# Fitting a nanobody to a Vibrio NlpC/P60 protein

A helical phenylalanine near the start of the target chain is the landmark of this site, surrounded by residues from the nanobody's framework and all three binding loops (CDRs). The target is an NlpC/P60 family protein from Vibrio fluvialis, possibly a single domain of it.

Target sequence: MAFFYIYNQWQGVPYQLGGNTKRGVDCSAFVQIAYREAWQQPLPRTTSSQSQVGNAIKYKQAKYGDLVFFKTSRTTQHVGVYLGNKLFMHASTSKGVIISRLDNPYWASKFWQFRRIEDPPVVN

Starting nanobody: QVQLQESGGGLVQAGGSLRLSCAASGRTDGIFIRAWFRQTPGKEREFVAAIWLDDGETLYADSVKGRLTISRGNAKNTVSLQMNVLKPDDTAVYYCAAFSFEHEFVPIYWGQGTQVTVSS

This is the structural model for those sequences.
Amino acid sequence: MAFFYIYNQWQGVPYQLGGNTKRGVDCSAFVQIAYREAWQQPLPRTTSSQSQVGNAIKYKQAKYGDLVFFKTSRTTQHVGVYLGNKLFMHASTSKGVIISRLDNPYWASKFWQFRRIEDPPVVN
Amino acid sequence: QVQLQESGGGLVQAGGSLRLSCAASGRTDGIFIRAWFRQTPGKEREFVAAIWLDDGETLYADSVKGRLTISRGNAKNTVSLQMNVLKPDDTAVYYCAAFSFEHEFVPIYWGQGTQVTVSS
């Protein structure tokens, strides 16, 4: 299942801190739901825990499905799912579930890291 | 307001080829992704392929890599899906989709679908 399908089902759902339903969802819950539905991949509930899973990915090597993280204040973090071509989907505090651009001045100024959640490696 | 129209579906024997096309009309300036999905009865719509219109990058489902190719058509606002080495499992209704920036929203527009049937 593609993340584009998840976006179609969830677009416009309002932001709610601690929320995890179509009545309201926060940023890490939306990412958790998207990964579970699209890739059968569990993620931790919080943005802080999500920021530590998988492997750090260089900005220019980011691909569809990578997690993208932002520091929106000294104490506040934000997370979304990268869709390629500088686009990411996320639960925005002001707009609910939307697609935004990494090169938007606000998001570019808050950018922190990409992380990739991979299947278990094949060992030969 | 975007309207999508698929064409090129039909009946083909296993191992054969088809080329699907999707024309977009209306307010197309905001479209940034064109995609193909497919659906068999009783199952959920499955992602097939996407193309990013600004740089031409593509993405494919694992089940179709190497056999199906999404590309821009020569006609304005068209995309194509070249389908080679078709299998009975590729039998489905194929839908094209367009993702569009419209102010503060990104609506997804869908075509009506075209049937592809692959006989053994």

All structures and binding effects here come from computation, not experiment. Residues are numbered sequentially along each chain, not by an antibody scheme. Each step alters the baseline, the best design so far, and only an improvement replaces it.

## The helix and the Asn85 loop

Does changing CDR3 isoleucine 108 to histidine make a stronger binder? No, a far weaker one is predicted. Isoleucine rests against the target's Asn8, whereas the variant cannot be placed reliably. A polar ring may fit poorly against this helix.

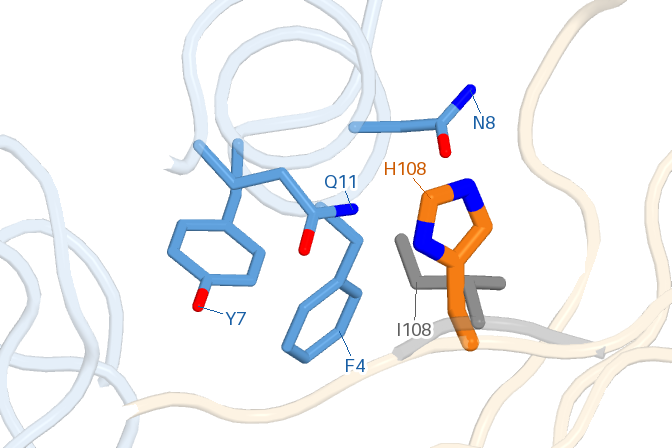
Isoleucine 108 to histidine, overlaid on the earlier pose, with the old side chain gray, the new one orange and target Phe4, Tyr7, Asn8 and Gln11 blue. Throughout, dashed lines are the polar contacts of just the one model drawn; a bond that most other predictions lack is treated as absent in the text.

What would you expect from aspartate 54 to alanine with isoleucine 108 to valine? Expect stronger binding, and both changes enter the baseline. In CDR2, alanine gives up a hydrogen bond to target Asn85, while valine shifts position 108 from target Asn8 to Tyr7. Binder Phe32, Ala50 and Phe99 gain contacts with target Ile99, Phe4 and Tyr7, respectively, though binder Glu104 loses its packing against Lys95. Closer hydrophobic seating may explain the gain, but neither change can be credited alone.

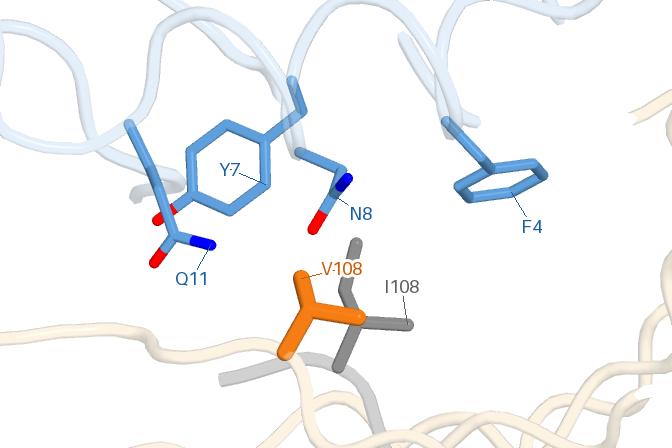
Isoleucine 108 to valine, near target Tyr7 and Asn8.

## Around Phe4

Is CDR2 leucine 59 to isoleucine favourable? No, it is predicted to be unfavourable. Leucine lies against target Phe4 and Tyr64, and the variant has no dependable pose. Isoleucine is equally hydrophobic but branches nearer the backbone, suggesting that shape matters.

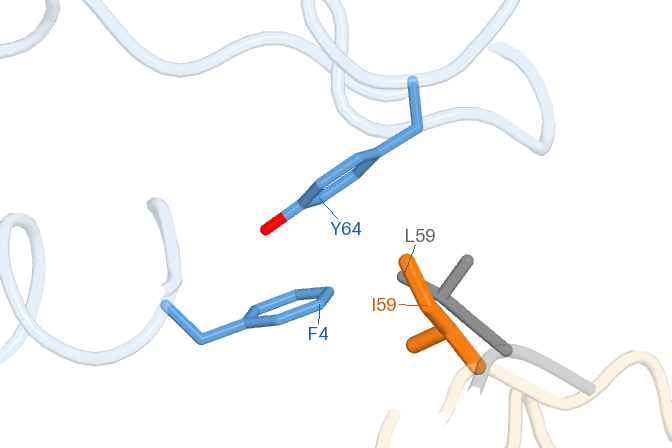
Leucine 59 to isoleucine, beside target Phe4 and Tyr64.

Could CDR3 phenylalanine 99 to tryptophan weaken the interaction? Yes, the prediction is much weaker. Phenylalanine nestles among target Phe4, Tyr7 and Ile99. The variant's placement is uncertain, perhaps because a double ring overfills that space.

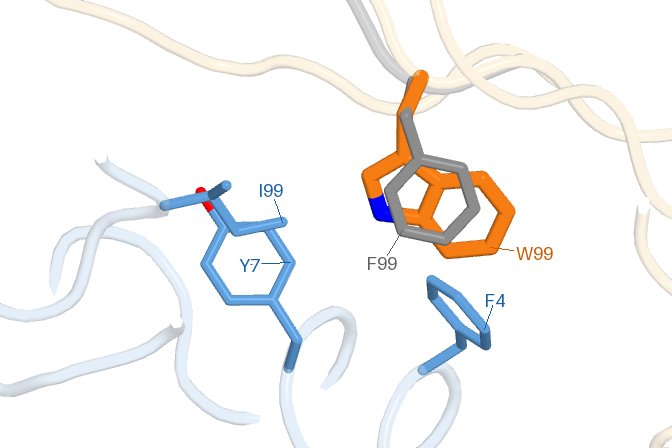
Phenylalanine 99 to tryptophan, among target Phe4, Tyr7 and Ile99.

## The CDR2 rim and the strands

Is binding preserved, improved or reduced by CDR2 aspartate 55 to serine? Predicted binding improves greatly, and serine joins the baseline. Both side chains hydrogen-bond to target Asn85. Binder Glu57 now does too, while binder Trp52 leaves target Gly84. Shedding a negative charge beside Glu57 may help the loop settle.

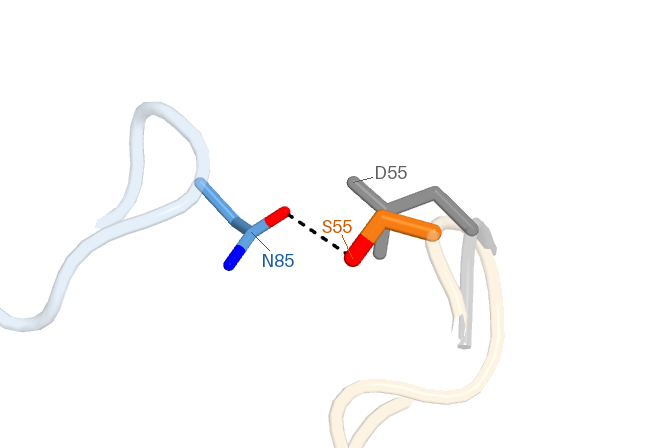
Aspartate 55 to serine, beside target Asn85.

Do isoleucine 33 to leucine and phenylalanine 101 to glutamine together make a stronger binder? No, a far weaker one is expected. In CDR1, Ile33 touches target Phe4, and in CDR3, Phe101 covers target Leu87, Ile99 and Arg101. No convincing complex emerges for the variant. Polar glutamine plausibly covers that largely oily patch poorly, but either change could be responsible.

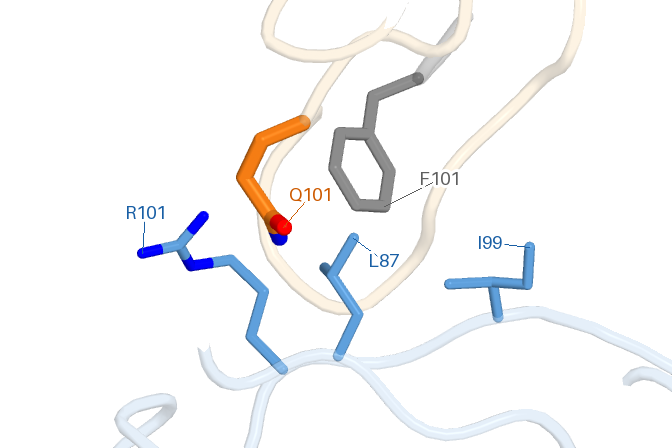
Phenylalanine 101 to glutamine, near target Leu87, Ile99 and Arg101.

What would you expect from CDR2 tryptophan 52 to isoleucine? Expect much weaker binding. Tryptophan spans target Phe4 and Asn85, while the variant finds no clear placement. A short, branched side chain probably cannot replace that flat ring.

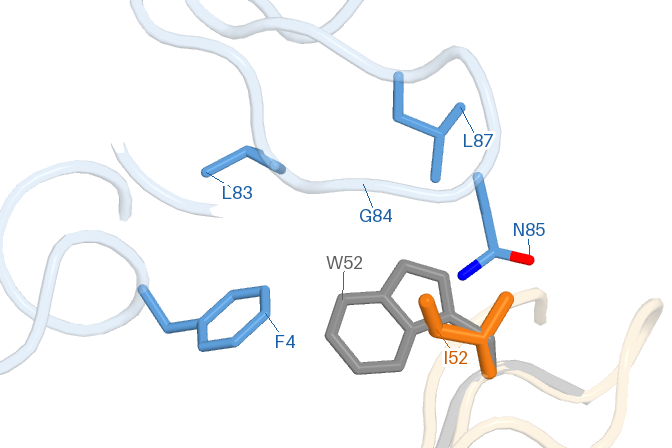
Tryptophan 52 to isoleucine, overlaid on the earlier pose near target Phe4, Leu83 and Asn85.

## Near Lys95

Is CDR3 glutamate 104 to tyrosine favourable? No, it is predicted to be highly unfavourable. Glutamate only grazes target Lys95 and Ile98 in this baseline, so its contacts hardly explain why the variant lacks a reliable pose. Its attraction to the positive lysine may still matter.

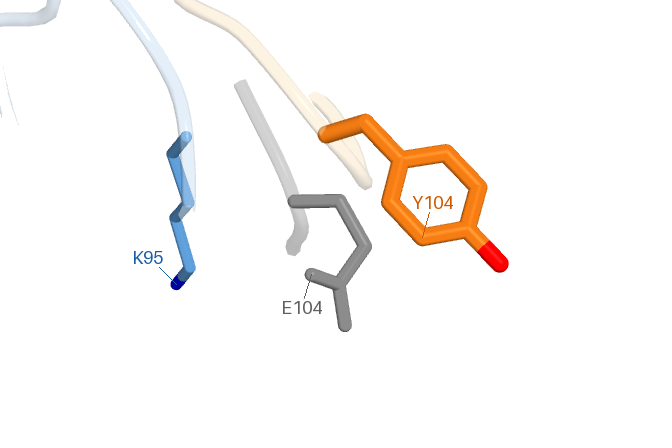
Glutamate 104 to tyrosine, near target Lys95.

Could serine 55 to glutamate with glutamate 104 to glutamine weaken the interaction? Yes, a large loss is predicted. The baseline has Ser55 bonded to target Asn85 and Glu104 near Lys95, but the variant's position is unresolved. It restores negative charge at 55 and removes it at 104, and either could hurt.

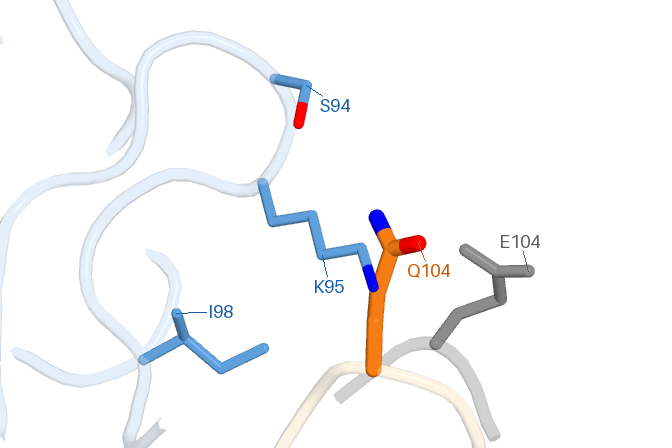
Glutamate 104 to glutamine, overlaid on the earlier pose near target Ser94, Lys95 and Ile98.

## Leu83, Leu87 and Ile99

Is binding preserved, improved or reduced by tryptophan 52 to tyrosine? It improves in the model, and tyrosine is carried forward. The new ring keeps tryptophan's contacts with target Phe4 and Asn85, adds Leu83 and Leu87, and hydrogen-bonds to the Leu83 backbone. Binder Ile33 also reaches Leu87, and binder Leu59 meets Phe4. A slimmer aromatic with a polar tip seems to suit this recess.

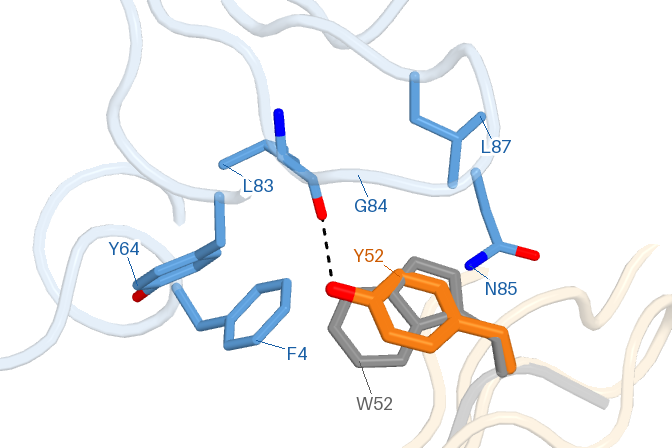
Tryptophan 52 to tyrosine, among target Phe4, Leu83, Asn85 and Leu87.

Does CDR1 phenylalanine 32 to leucine make a stronger binder? No, predicted binding is far weaker. Phenylalanine presses on target Leu87 and Ile99, whereas leucine merely brushes Arg101. Other contacts also lapse, including binder Ala50 with Phe4. Leucine may be too small to cover the patch.

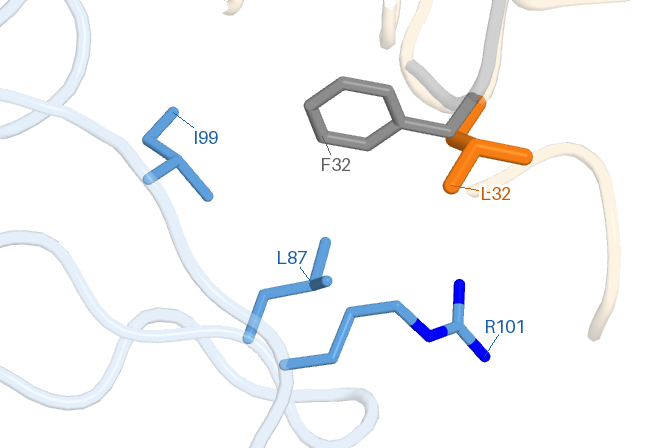
Phenylalanine 32 to leucine, near target Leu87, Ile99 and Arg101.

What would you expect from phenylalanine 32 to methionine? Expect much weaker binding. Methionine also abandons target Leu87 and Ile99 and just skims Arg101. Binder Phe37 gains contact with Phe4, but Val108 loses Asn8. Both replacements suggest that this position needs a broad ring as well as hydrophobicity.

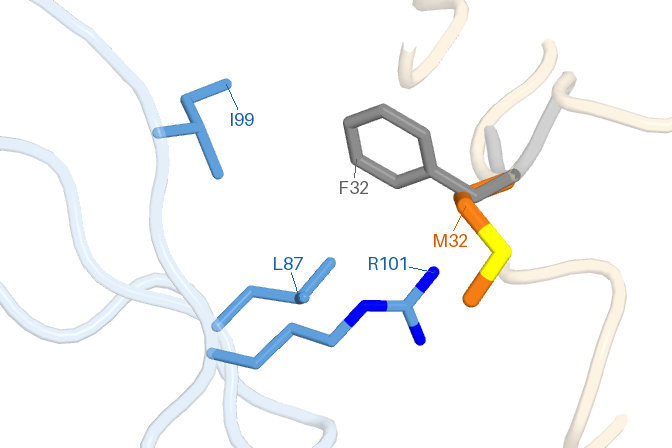
Phenylalanine 32 to methionine, near target Leu87, Ile99 and Arg101.

## The Tyr64 edge

Is serine 55 to alanine with leucine 59 to phenylalanine favourable? No, the pair is computed to be very unfavourable. Alanine cannot hydrogen-bond to target Asn85, while phenylalanine keeps leucine's partners, Phe4 and Tyr64. Binder Ile33 loses Leu87, and binder Val108 and Trp110 lose their packing and hydrogen bond, respectively, with Asn8. The nanobody may have shifted, though the changes' separate effects are unknown.

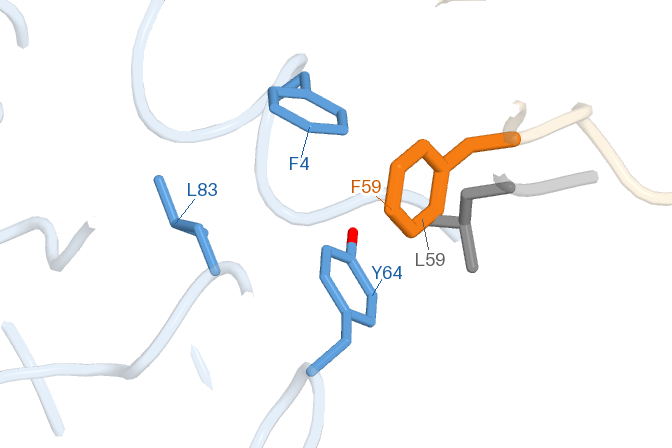
Leucine 59 to phenylalanine, beside target Phe4, Tyr64 and Leu83.

Could leucine 59 to tryptophan weaken the interaction? Yes, a steep drop is predicted. Tryptophan still touches target Phe4 and Tyr64, yet binder Ile33 again loses Leu87 and Val108 loses Asn8. Extra bulk may pry other contacts apart, which fits a position sensitive to shape.

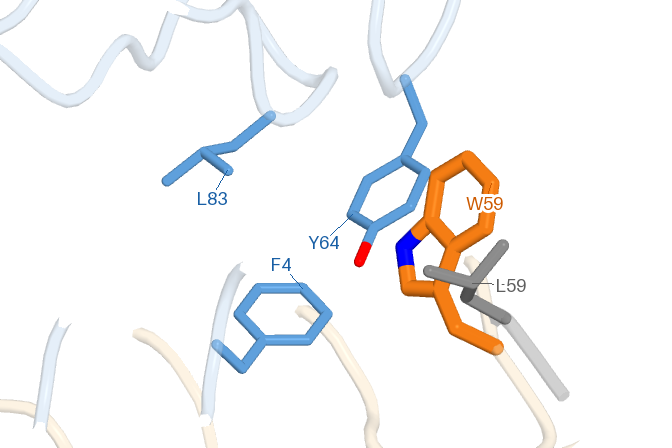
Leucine 59 to tryptophan, beside target Phe4, Tyr64 and Leu83.

## Tyr7, Gln11 and Asn85

Is binding preserved, improved or reduced by CDR3 valine 106 to tyrosine? It is sharply reduced in the model. Valine sits against target Tyr7, Ile98 and Ile99, with a backbone hydrogen bond to Tyr7. Tyrosine loses that bond and the Ile98 contact, bonding instead to Gln11 and the Ile99 backbone. Binder Ile33 and Phe101 lose Leu87, and Phe99 loses Ile99, so the new bonds apparently cannot repay the disrupted packing.

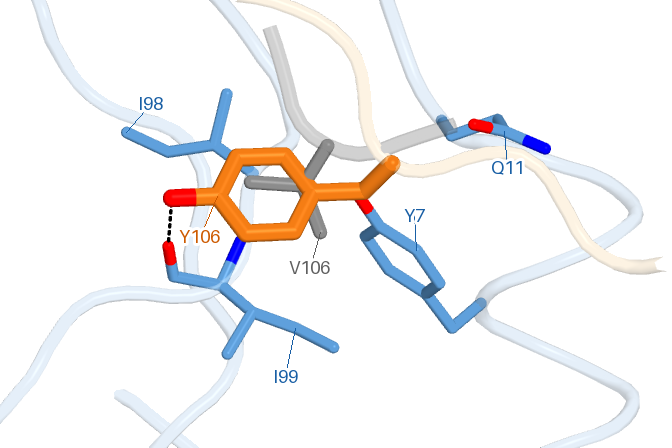
Valine 106 to tyrosine, among target Tyr7, Gln11, Ile98 and Ile99.

Do serine 55 to threonine and valine 108 to threonine together make a stronger binder? No, a far weaker one is predicted. Thr55 keeps the bond to target Asn85. Thr108 stays against Asn8 but trades valine's Tyr7 contact for hydrogen bonds to Gln11. Binder Phe99 loses Ile99, and Glu104 loses the salt bridge it makes with Lys95 in this baseline. Polarity at 108 may pull CDR3 aside, although neither change is isolated.

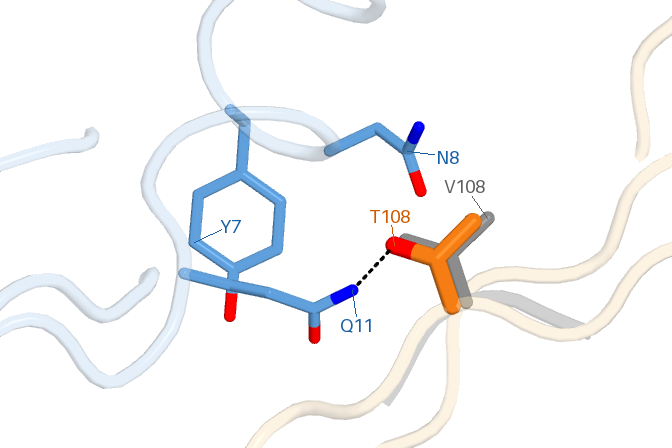
Valine 108 to threonine, near target Tyr7, Asn8 and Gln11.

What would you expect from serine 55 to tyrosine? Expect roughly unchanged binding, so serine stays. Tyrosine scarcely reaches target Asn85, which suggests that serine's hydrogen bond is dispensable. Serine's earlier benefit may owe more to removing aspartate's charge.

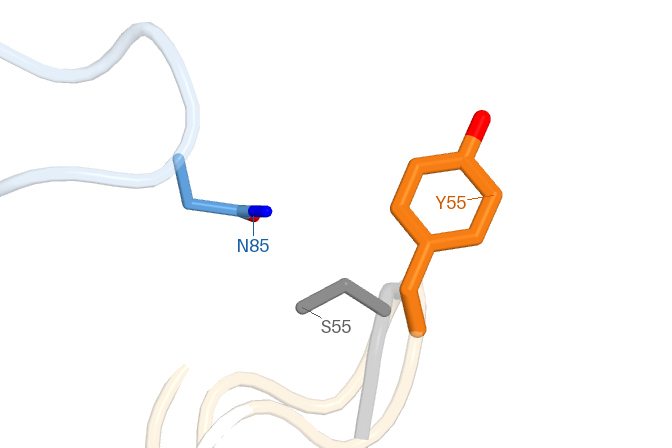
Serine 55 to tyrosine, beside target Asn85.

## What this target wants

The best design carries tryptophan 52 to tyrosine, aspartate 54 to alanine, aspartate 55 to serine and isoleucine 108 to valine. It is predicted to bind far better than the starting nanobody, with a confidently modelled interface.

Final nanobody: QVQLQESGGGLVQAGGSLRLSCAASGRTDGIFIRAWFRQTPGKEREFVAAIYLASGETLYADSVKGRLTISRGNAKNTVSLQMNVLKPDDTAVYYCAAFSFEHEFVPVYWGQGTQVTVSS

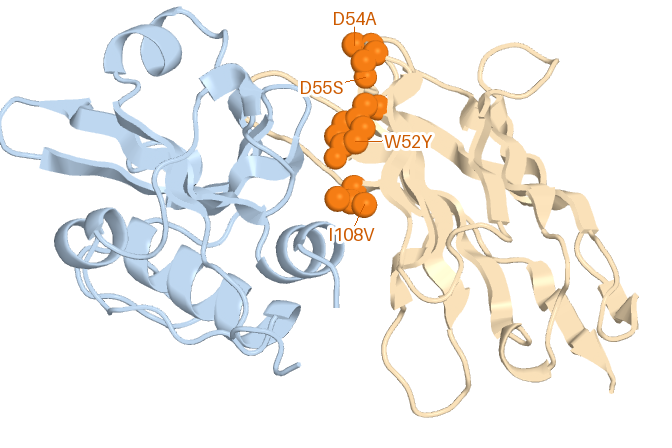
The final complex, with the target pale blue, the binder pale orange and the changed side chains as orange spheres.

The predictions favour a closely fitted hydrophobic surface over the target's Phe4, Tyr7, Leu87 and Ile99. On the binder, that means phenylalanine at 32 and 99, leucine at 59, and a tyrosine at 52 that also bonds to the target's Leu83 backbone. Compact valine suits 106 against Tyr7. Val108, Ile33 and Phe101 also look worth keeping, though their evidence comes partly or wholly from paired changes.

At the edges, the predictions favour glutamate at 104 facing target Lys95 and an uncharged residue such as serine or tyrosine at 55 near Asn85. They argue against extra bulk at 59, 99 or 106, removing the ring at 32 or 52, polar side chains at 108, and new hydrogen bonds gained at the expense of the central packing.